Student: Which surface of the target does this minibinder cover? The target is a thioredoxin domain-containing protein from Eubacteriales.

Target sequence: MGEKTTITIENKEQYEQLIMEKDPVILYFSSLNCNVCQAVFPKLMTLVNDYSIPVAKINVDEQLEIAGQSLVFTVPTILIMYEGKEVLRESRFIDFSNIARTLEFVFCNNIQ

Starting binder, 77 residues: NNLTKEERRERGKYIIRLMIKLGLEVLKNPEKRKETVKIIREIYLEFLKNTAKNDPELKKEAKRVYKIFQKRVKALQ

A model of the two together, with the target as the first chain:
């Protein structure tokens, strides 16, 4: 269940290919030394279960250039990408209501 | 969530060091420098105000690494 919707980003080429496809995707930036990240990720996965959107996990310690190119300077950071553009950014104190509203907007064709 | 005061300090040091390391990486891209300078400054000030509020050792480390960032920004002008 979770593995089908989760991608672990292992290199810059993989990341760039994912972004170039322009499909909706959630970028989840984290670190091994981040207790808040451990609490945030399960809540994110519970929320996204209602939508057909993959979550790409990016470890900033291993993917410094990717995080920097996305202007990600803290963890956890959640980006929602839609049509190749960033439509939501939540950092540090994640507002899951904003995430839910954005997902509803992105998938409004399926609801309406 | 049973972190001691010292463990919280070390995690704070890690986070601010990571922010500066990421900022230095982005400074290599001239097109993103102005935005990076703004964002790093905002995060640094918030870190001093909230995360390091009652922790002088953490404030000292935050100031040390931010100075490295500022020095690099000046060198690129």
């Amino acid at each position: 269940m979770g593995e089908k919707t989760t991608i672990t980003i292992e290199n810059k080429e993989q990341y760039e290919q994912l972004i170039m496809e322009k499909d909706p995707v959630i970028l989840y930036f984290s670190s091994l030394n981040c207790n808040v990240c451990q609490a945030v990720f399960p809540k994110l996965m519970t929320l996204v279960n209602d939508y057909s959107i993959p979550v790409a996990k990016i470890n900033v310690d291993e993917q410094l250039e990717i995080a920097g190119q996305s202007l990600v300077f803290t963890v956890p950071t959640i980006l929602i990408m839609y049509e190749g553009k960033e439509v939501l950014r939540e950092s540090r104190f994640i507002d899951f209501s904003n995430i839910a509203r954005t997902l509803e907007f992105v998938f409004c064709n399926n609801i309406q | 969530n049973n972190l001691t005061k010292e463990e919280r300090r070390e995690r704070g040091k890690y986070i601010i060091r990571l922010m500066i390391k990421l900022g230095l990486e982005v400074l290599k891209n001239p097109e993103k420098r102005k935005e990076t300078v703004k964002i790093i400054r905002e995060i640094y000030l918030e870190f001093l105000k909230n995360t390091a509020k009652n922790d002088p050792e953490l404030k000292k480390e935050a100031k040390r690494v931010y100075k490295i960032f500022q020095k690099r920004v000046k060198a690129l002008q």

Tutor: Two binder helices cover the target helix around Leu64 and Gly68, the following loop from Leu71 to Val75, and nearby residues including Ser31, Asp61 and Arg92. All structures and outcomes here are computed, not measured, with each edit's effect inferred from the predicted interface.

Student: Binder Lys32, in helix 2, hydrogen-bonds to the backbone of target Gln69. How does K32S change affinity?

Tutor: It is predicted to stay about the same. Ser32 rests against target Leu71, and binder Asn29 gains a hydrogen bond to target Gly68's backbone, while binder Ile40 loses its packing against target Phe73. These shifts may cancel out. The parent sequence, meaning the best so far, keeps Lys32.

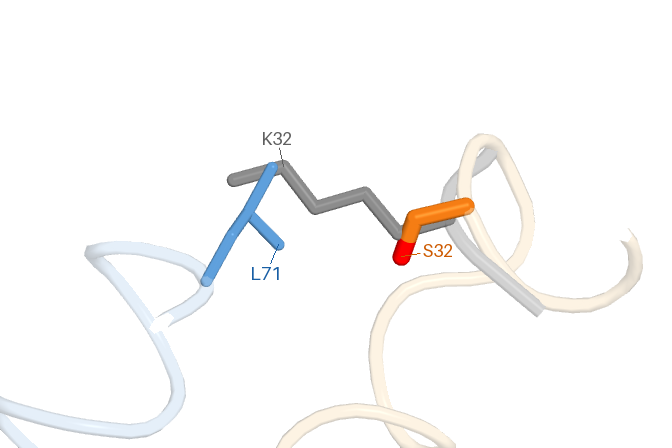
K32S near target Leu71, with the old binder laid onto the new pose, the old side chain gray, the new one orange and target residues blue. Dashes in these pictures mark polar contacts in a single prediction; only those that persist from model to model count as bonds in the text.

Student: Binder Ile43, also in helix 2, lies against target Thr74. What's the likely effect of I43L?

Tutor: A predicted gain in binding, so Leu43 joins the parent sequence. It meets target Phe73, and leucine's branching may fit that ring better. The gain comes despite binder Arg11 losing its hydrogen bond to target Asn35.

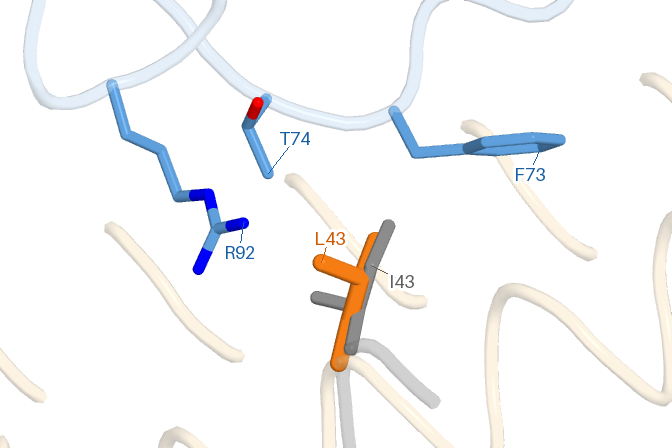
I43L with target Phe73, Thr74 and Arg92.

Student: In helix 1, binder Lys21 leans on target Leu64. Would K21Y make a stronger or weaker binder?

Tutor: Much weaker, by prediction, so Lys21 stays. The variant cannot be placed reliably on the target. Perhaps a rigid ring fits poorly where a flexible chain lay.

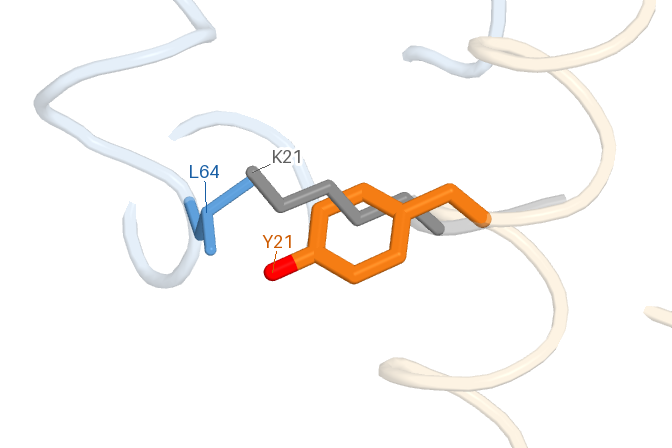
K21Y beside target Leu64.

Student: Binder Glu46, in helix 2, forms a salt bridge with target Arg92. Does E46R strengthen the binder's hold?

Tutor: No, modelled binding gets weaker, and Glu46 remains. Arg46 finds no stable partner on the target, probably because it puts a positive charge where a negative one complemented Arg92.

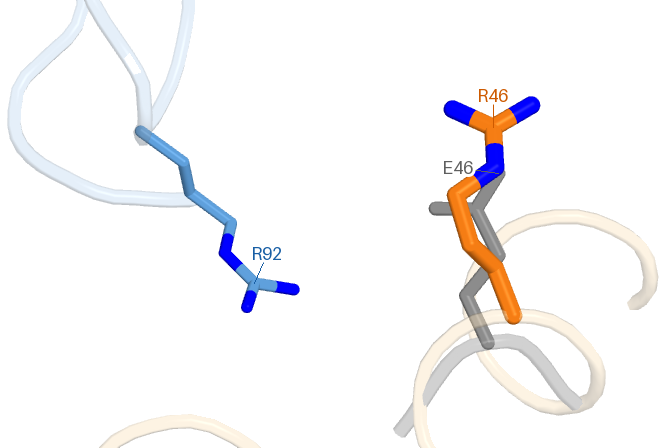
E46R beside target Arg92.

Student: Binder Tyr14, in helix 1, hydrogen-bonds to target Ser31 and Asp61 and touches Asn33. Is Y14F worse at binding than the parent sequence?

Tutor: Yes, it is predicted to be worse, so Tyr14 stays. Phe14 contacts target Asn33 and Cys34 but has no hydroxyl for hydrogen bonding, and binder Arg11 loses its contact with target Asn35. This variant alone cannot show which difference matters.

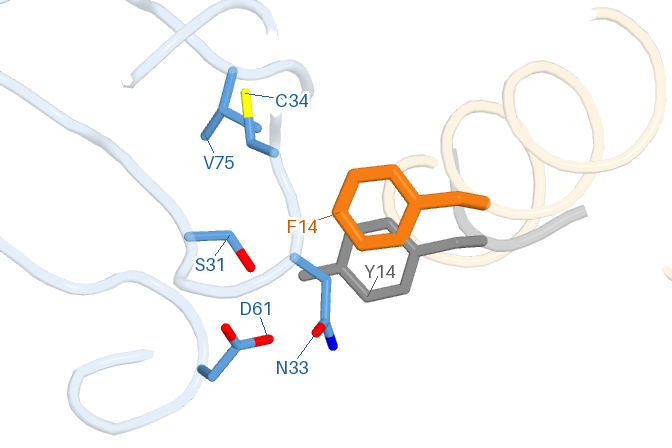
Y14F among target Ser31, Asn33, Cys34, Asp61 and Val75.

Student: Does Y14K, replacing that same hydrogen-bonding tyrosine, reduce binding?

Tutor: No, predicted binding holds, though the parent sequence keeps Tyr14. Lys14 only grazes target Asn33 and also lacks both hydrogen bonds, so their loss alone doesn't explain the phenylalanine result.

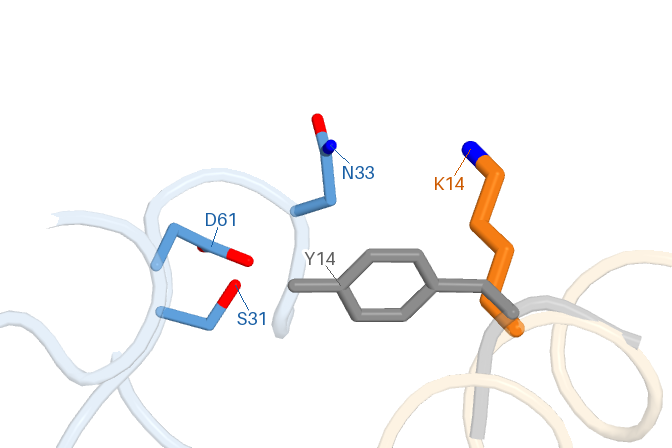
Y14K with target Ser31, Asn33 and Asp61.

Student: Binder Leu22, in helix 1, sits against target Leu64 and Phe73. How does L22I change affinity?

Tutor: It probably raises it, according to the prediction, and Ile22 is carried forward. It contacts target Ala67, Val72 and Phe73, suggesting that branching close to the backbone suits this nonpolar patch between helix and loop.

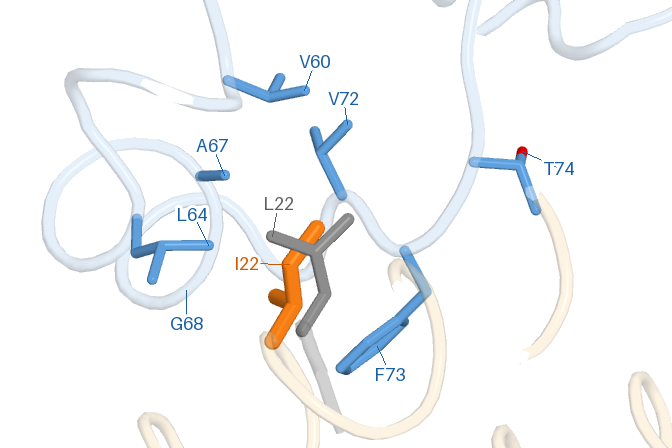
L22I among target Val60, Leu64, Ala67, Gly68, Val72, Phe73 and Thr74.

Student: Binder Ile40, in helix 2, also touches target Phe73. What's the likely effect of I40Q?

Tutor: A loss in computed binding, so Ile40 stays. Gln40 hardly reaches the ring, and its polar amide is probably a poor substitute for hydrocarbon. New contacts from binder Met19 to target Phe73 and binder Ile39 to target Leu71 don't compensate.

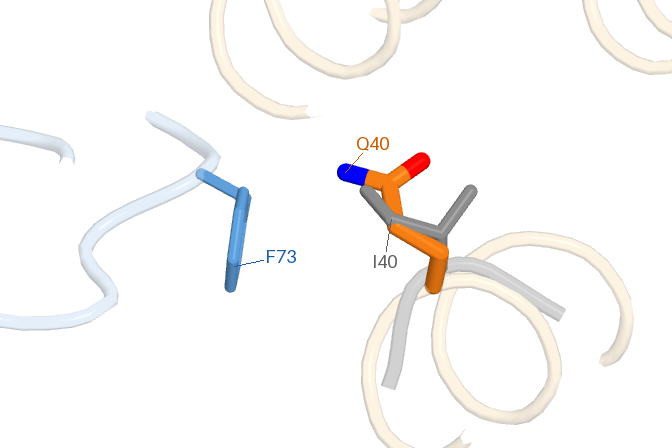
I40Q beside target Phe73.

Student: Binder Val26, in helix 1, meets target Gly68 and Phe73. Would you call V26Q stronger or weaker?

Tutor: Weaker in the prediction, and it isn't kept. Gln26 touches the same two residues, and binder Ile39 picks up target Leu71. A longer, polar side chain may be awkward so near the target's backbone.

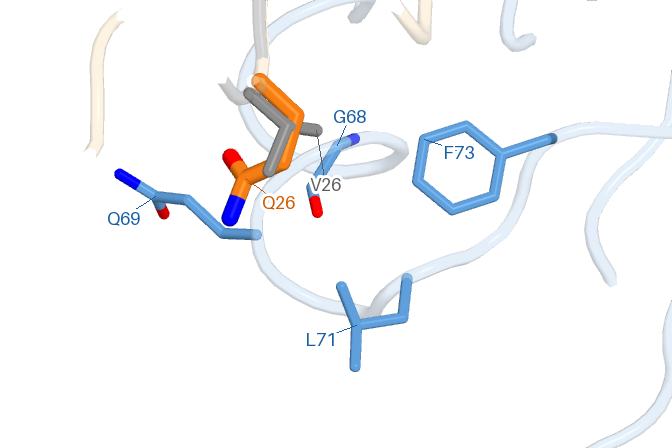
V26Q with target Gly68, Gln69, Leu71 and Phe73.

Student: Back in helix 2, binder Leu43 rests on target Phe73. Does L43D strengthen the hold?

Tutor: No, binding is expected to get much weaker, so Leu43 remains. Asp43 scarcely contacts the ring. It likely gives up nonpolar packing while bringing a charge to a place where shedding water is costly.

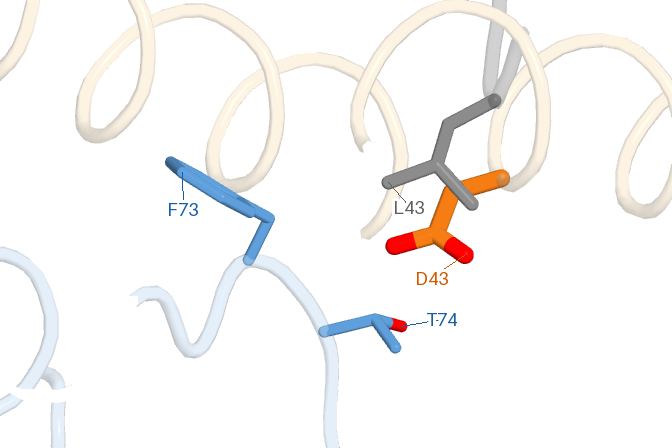
L43D with target Phe73 and Thr74.

Student: Binder Tyr14 now hydrogen-bonds to target Ser31 and Asp61 while lying against Ser31 and Asn33. Is Y14T worse than the parent sequence?

Tutor: Yes, its modelled binding is worse, and it is set aside. Thr14 just brushes target Asn33. Its hydroxyl doesn't reproduce tyrosine's bonds, though that may not be the whole cause.

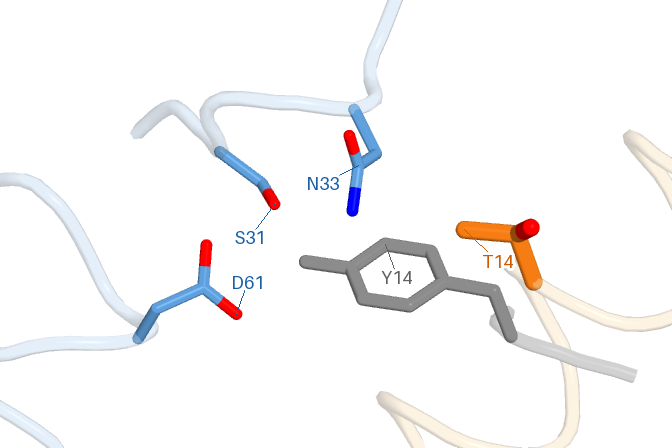
Y14T with target Ser31, Asn33 and Asp61.

Student: With those same tyrosine contacts, and Ile22 now in the binder, does Y14K reduce binding?

Tutor: Yes, this time predicted binding falls, so Tyr14 stays. Lys14 again makes only glancing contact with target Asn33. The contacts don't explain why the edit fares differently in this background.

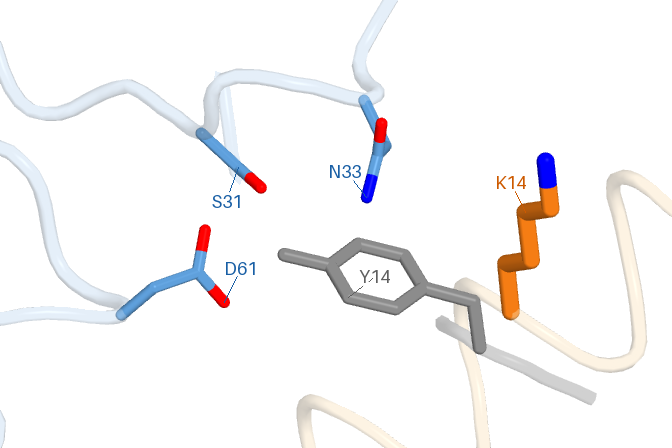
Y14K near target Ser31, Asn33 and Asp61.

Student: Binder Val26 still sits against target Gly68 and Phe73. How does V26A change affinity?

Tutor: It is predicted to raise it greatly, and Ala26 enters the parent sequence. Alanine keeps both contacts with less bulk. Since target Gly68 has no side chain, a lone methyl may let the helices settle together more comfortably, which also fits glutamine's poor showing.

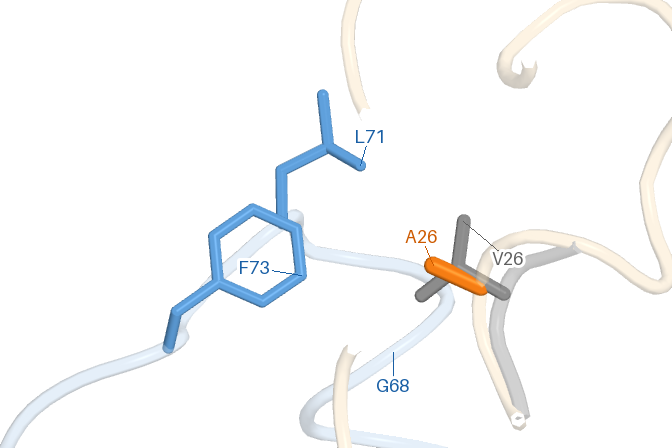
V26A with target Gly68, Leu71 and Phe73.

Student: Binder Glu35, in helix 2, lies along target Leu71. What's the likely effect of E35A?

Tutor: No real change in computed binding, and Glu35 is retained. Ala35 hardly touches Leu71, so that contact probably contributes little.

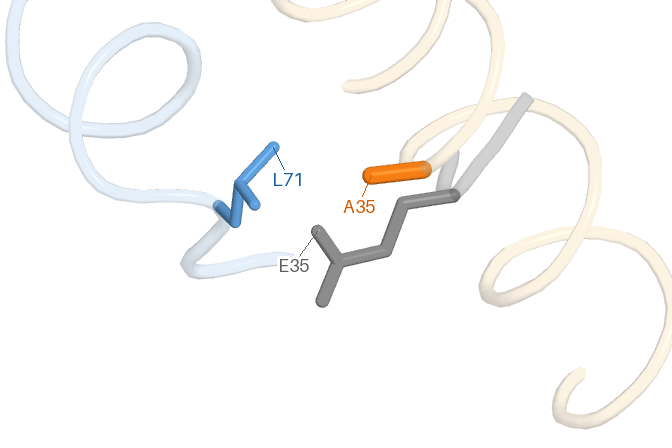
E35A beside target Leu71.

Student: Binder Ile22 now contacts target Leu64, Ala67, Val72 and Phe73. Would I22T be stronger or weaker?

Tutor: Neither; predicted binding is comparable, and Ile22 stays. Thr22 keeps target Leu64 and Phe73, perhaps because it branches like isoleucine. Binder Tyr14 also gains packing against target Asp61, and binder Glu25 is no longer close to the like charge of target Glu65, which may offset the lost contacts.

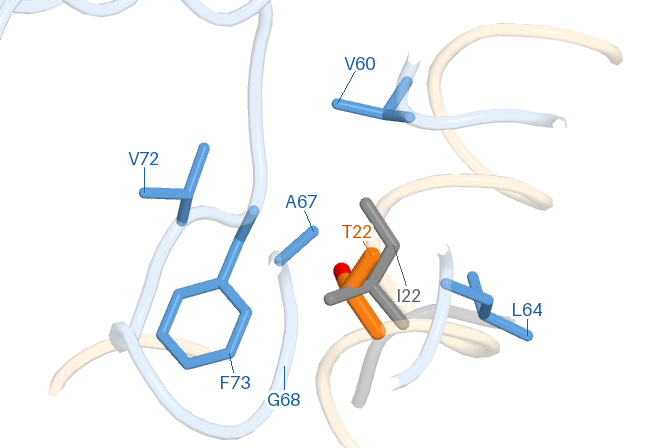
I22T among target Val60, Leu64, Ala67, Gly68, Val72 and Phe73.

Student: Does I22Q, at that same nonpolar patch, strengthen the hold?

Tutor: No, modelled binding gets far weaker, so Ile22 remains. Gln22 hydrogen-bonds to the backbone of target Val60 and Gly68 and touches Leu64, Ala67 and Phe73. Those bonds presumably fail to repay the cost of burying a longer, polar side chain.

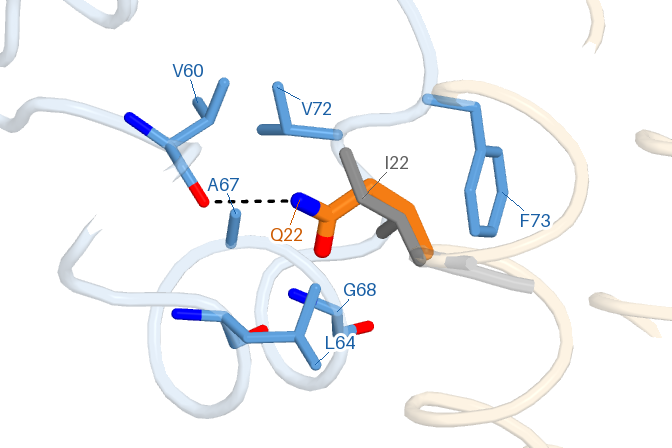
I22Q among target Val60, Leu64, Ala67, Gly68, Val72 and Phe73.

Student: Binder Tyr14 still bonds to target Ser31 and Asp61 and touches Asn33. Does Y14D reduce binding?

Tutor: No, binding is expected to hold, although Asp14 makes no lasting contact with the target. The parent sequence keeps Tyr14. The contacts leave this tolerance unexplained, but the tyrosine's bonds appear dispensable in this background.

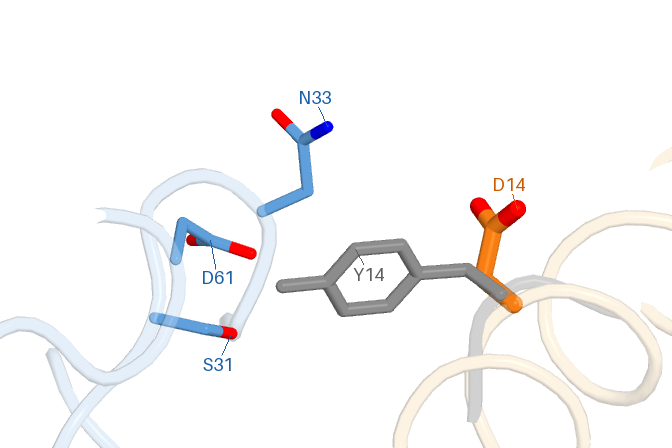
Y14D with target Ser31, Asn33 and Asp61.

Student: Binder Glu25, in helix 1, rests against target Leu64 and Glu65, close to the latter's negative charge. How does E25Y change affinity?

Tutor: It is predicted to lower it sharply, so Glu25 stays. No reliable bound arrangement emerges, leaving the new contacts unknown. The ring's bulk might outweigh any relief from charge repulsion.

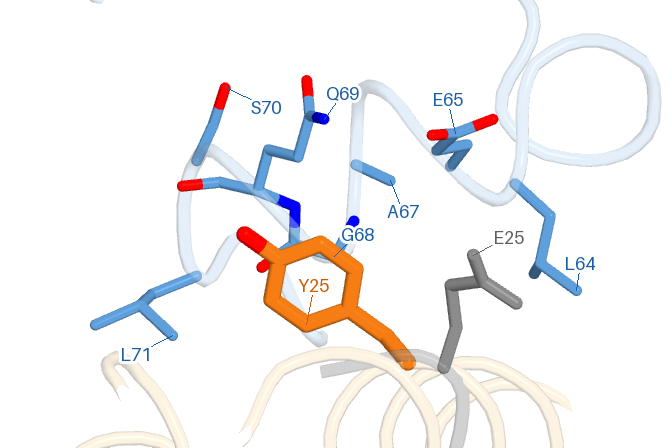
E25Y, with the variant laid onto the earlier design's pose, near target Leu64, Glu65, Gly68 and Gln69.

Student: Binder Gly23, also in helix 1, only skims target Phe73. Is G23F worse at binding than the parent sequence?

Tutor: Yes, far worse by prediction, and Gly23 is kept. Phe23 still only skims that ring, though binder Ile39 gains contact with target Leu71. The contacts don't explain the drop; one possibility is crowding between the binder's own helices.

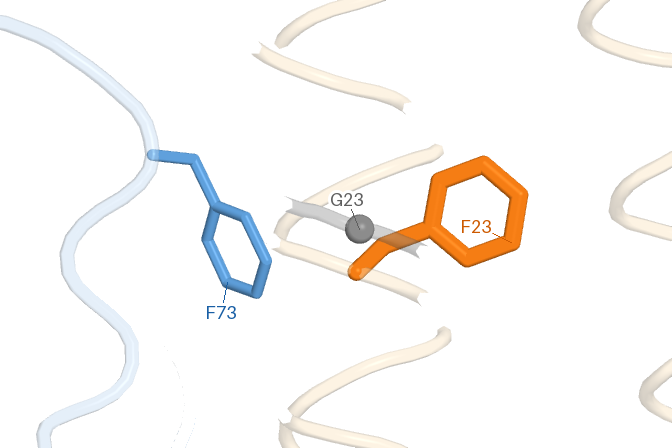
G23F beside target Phe73.

Student: Which design ranks best overall?

Tutor: The one carrying L22I/V26A/I43L. Its interface is confidently modelled, and its predicted binding is far better than the starting binder's.

Its sequence: NNLTKEERRERGKYIIRLMIKIGLEALKNPEKRKETVKIIRELYLEFLKNTAKNDPELKKEAKRVYKIFQKRVKALQ

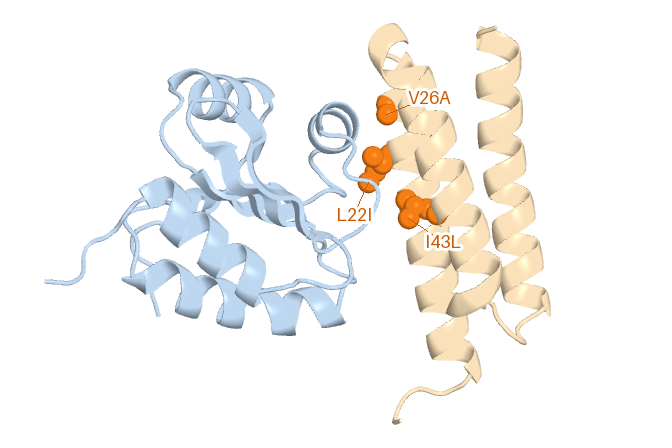
The whole final complex, with the target pale blue, the binder pale orange and the side chains changed by L22I/V26A/I43L as orange spheres.

Student: So what does this target want from a binder?

Tutor: The predictions favor closely fitted nonpolar side chains around target Phe73 and the neighboring helix. On binder helix 1, that means a small alanine at 26, opposite target Gly68, and a residue branched near the backbone at 22, either isoleucine or threonine. On helix 2, it means isoleucine at 40 and leucine at 43, with glutamate at 46 to pair with target Arg92.

Binder positions 32 and 35 tolerate the smaller residues tried. Tyrosine is a reasonable choice at 14, where no replacement improves on it, although some match it in particular backgrounds.

The predictions favor keeping binder Lys21, Gly23 and Glu25 over the aromatic replacements tried, and avoiding glutamine at 22, 26 or 40, aspartate at 43 and arginine at 46.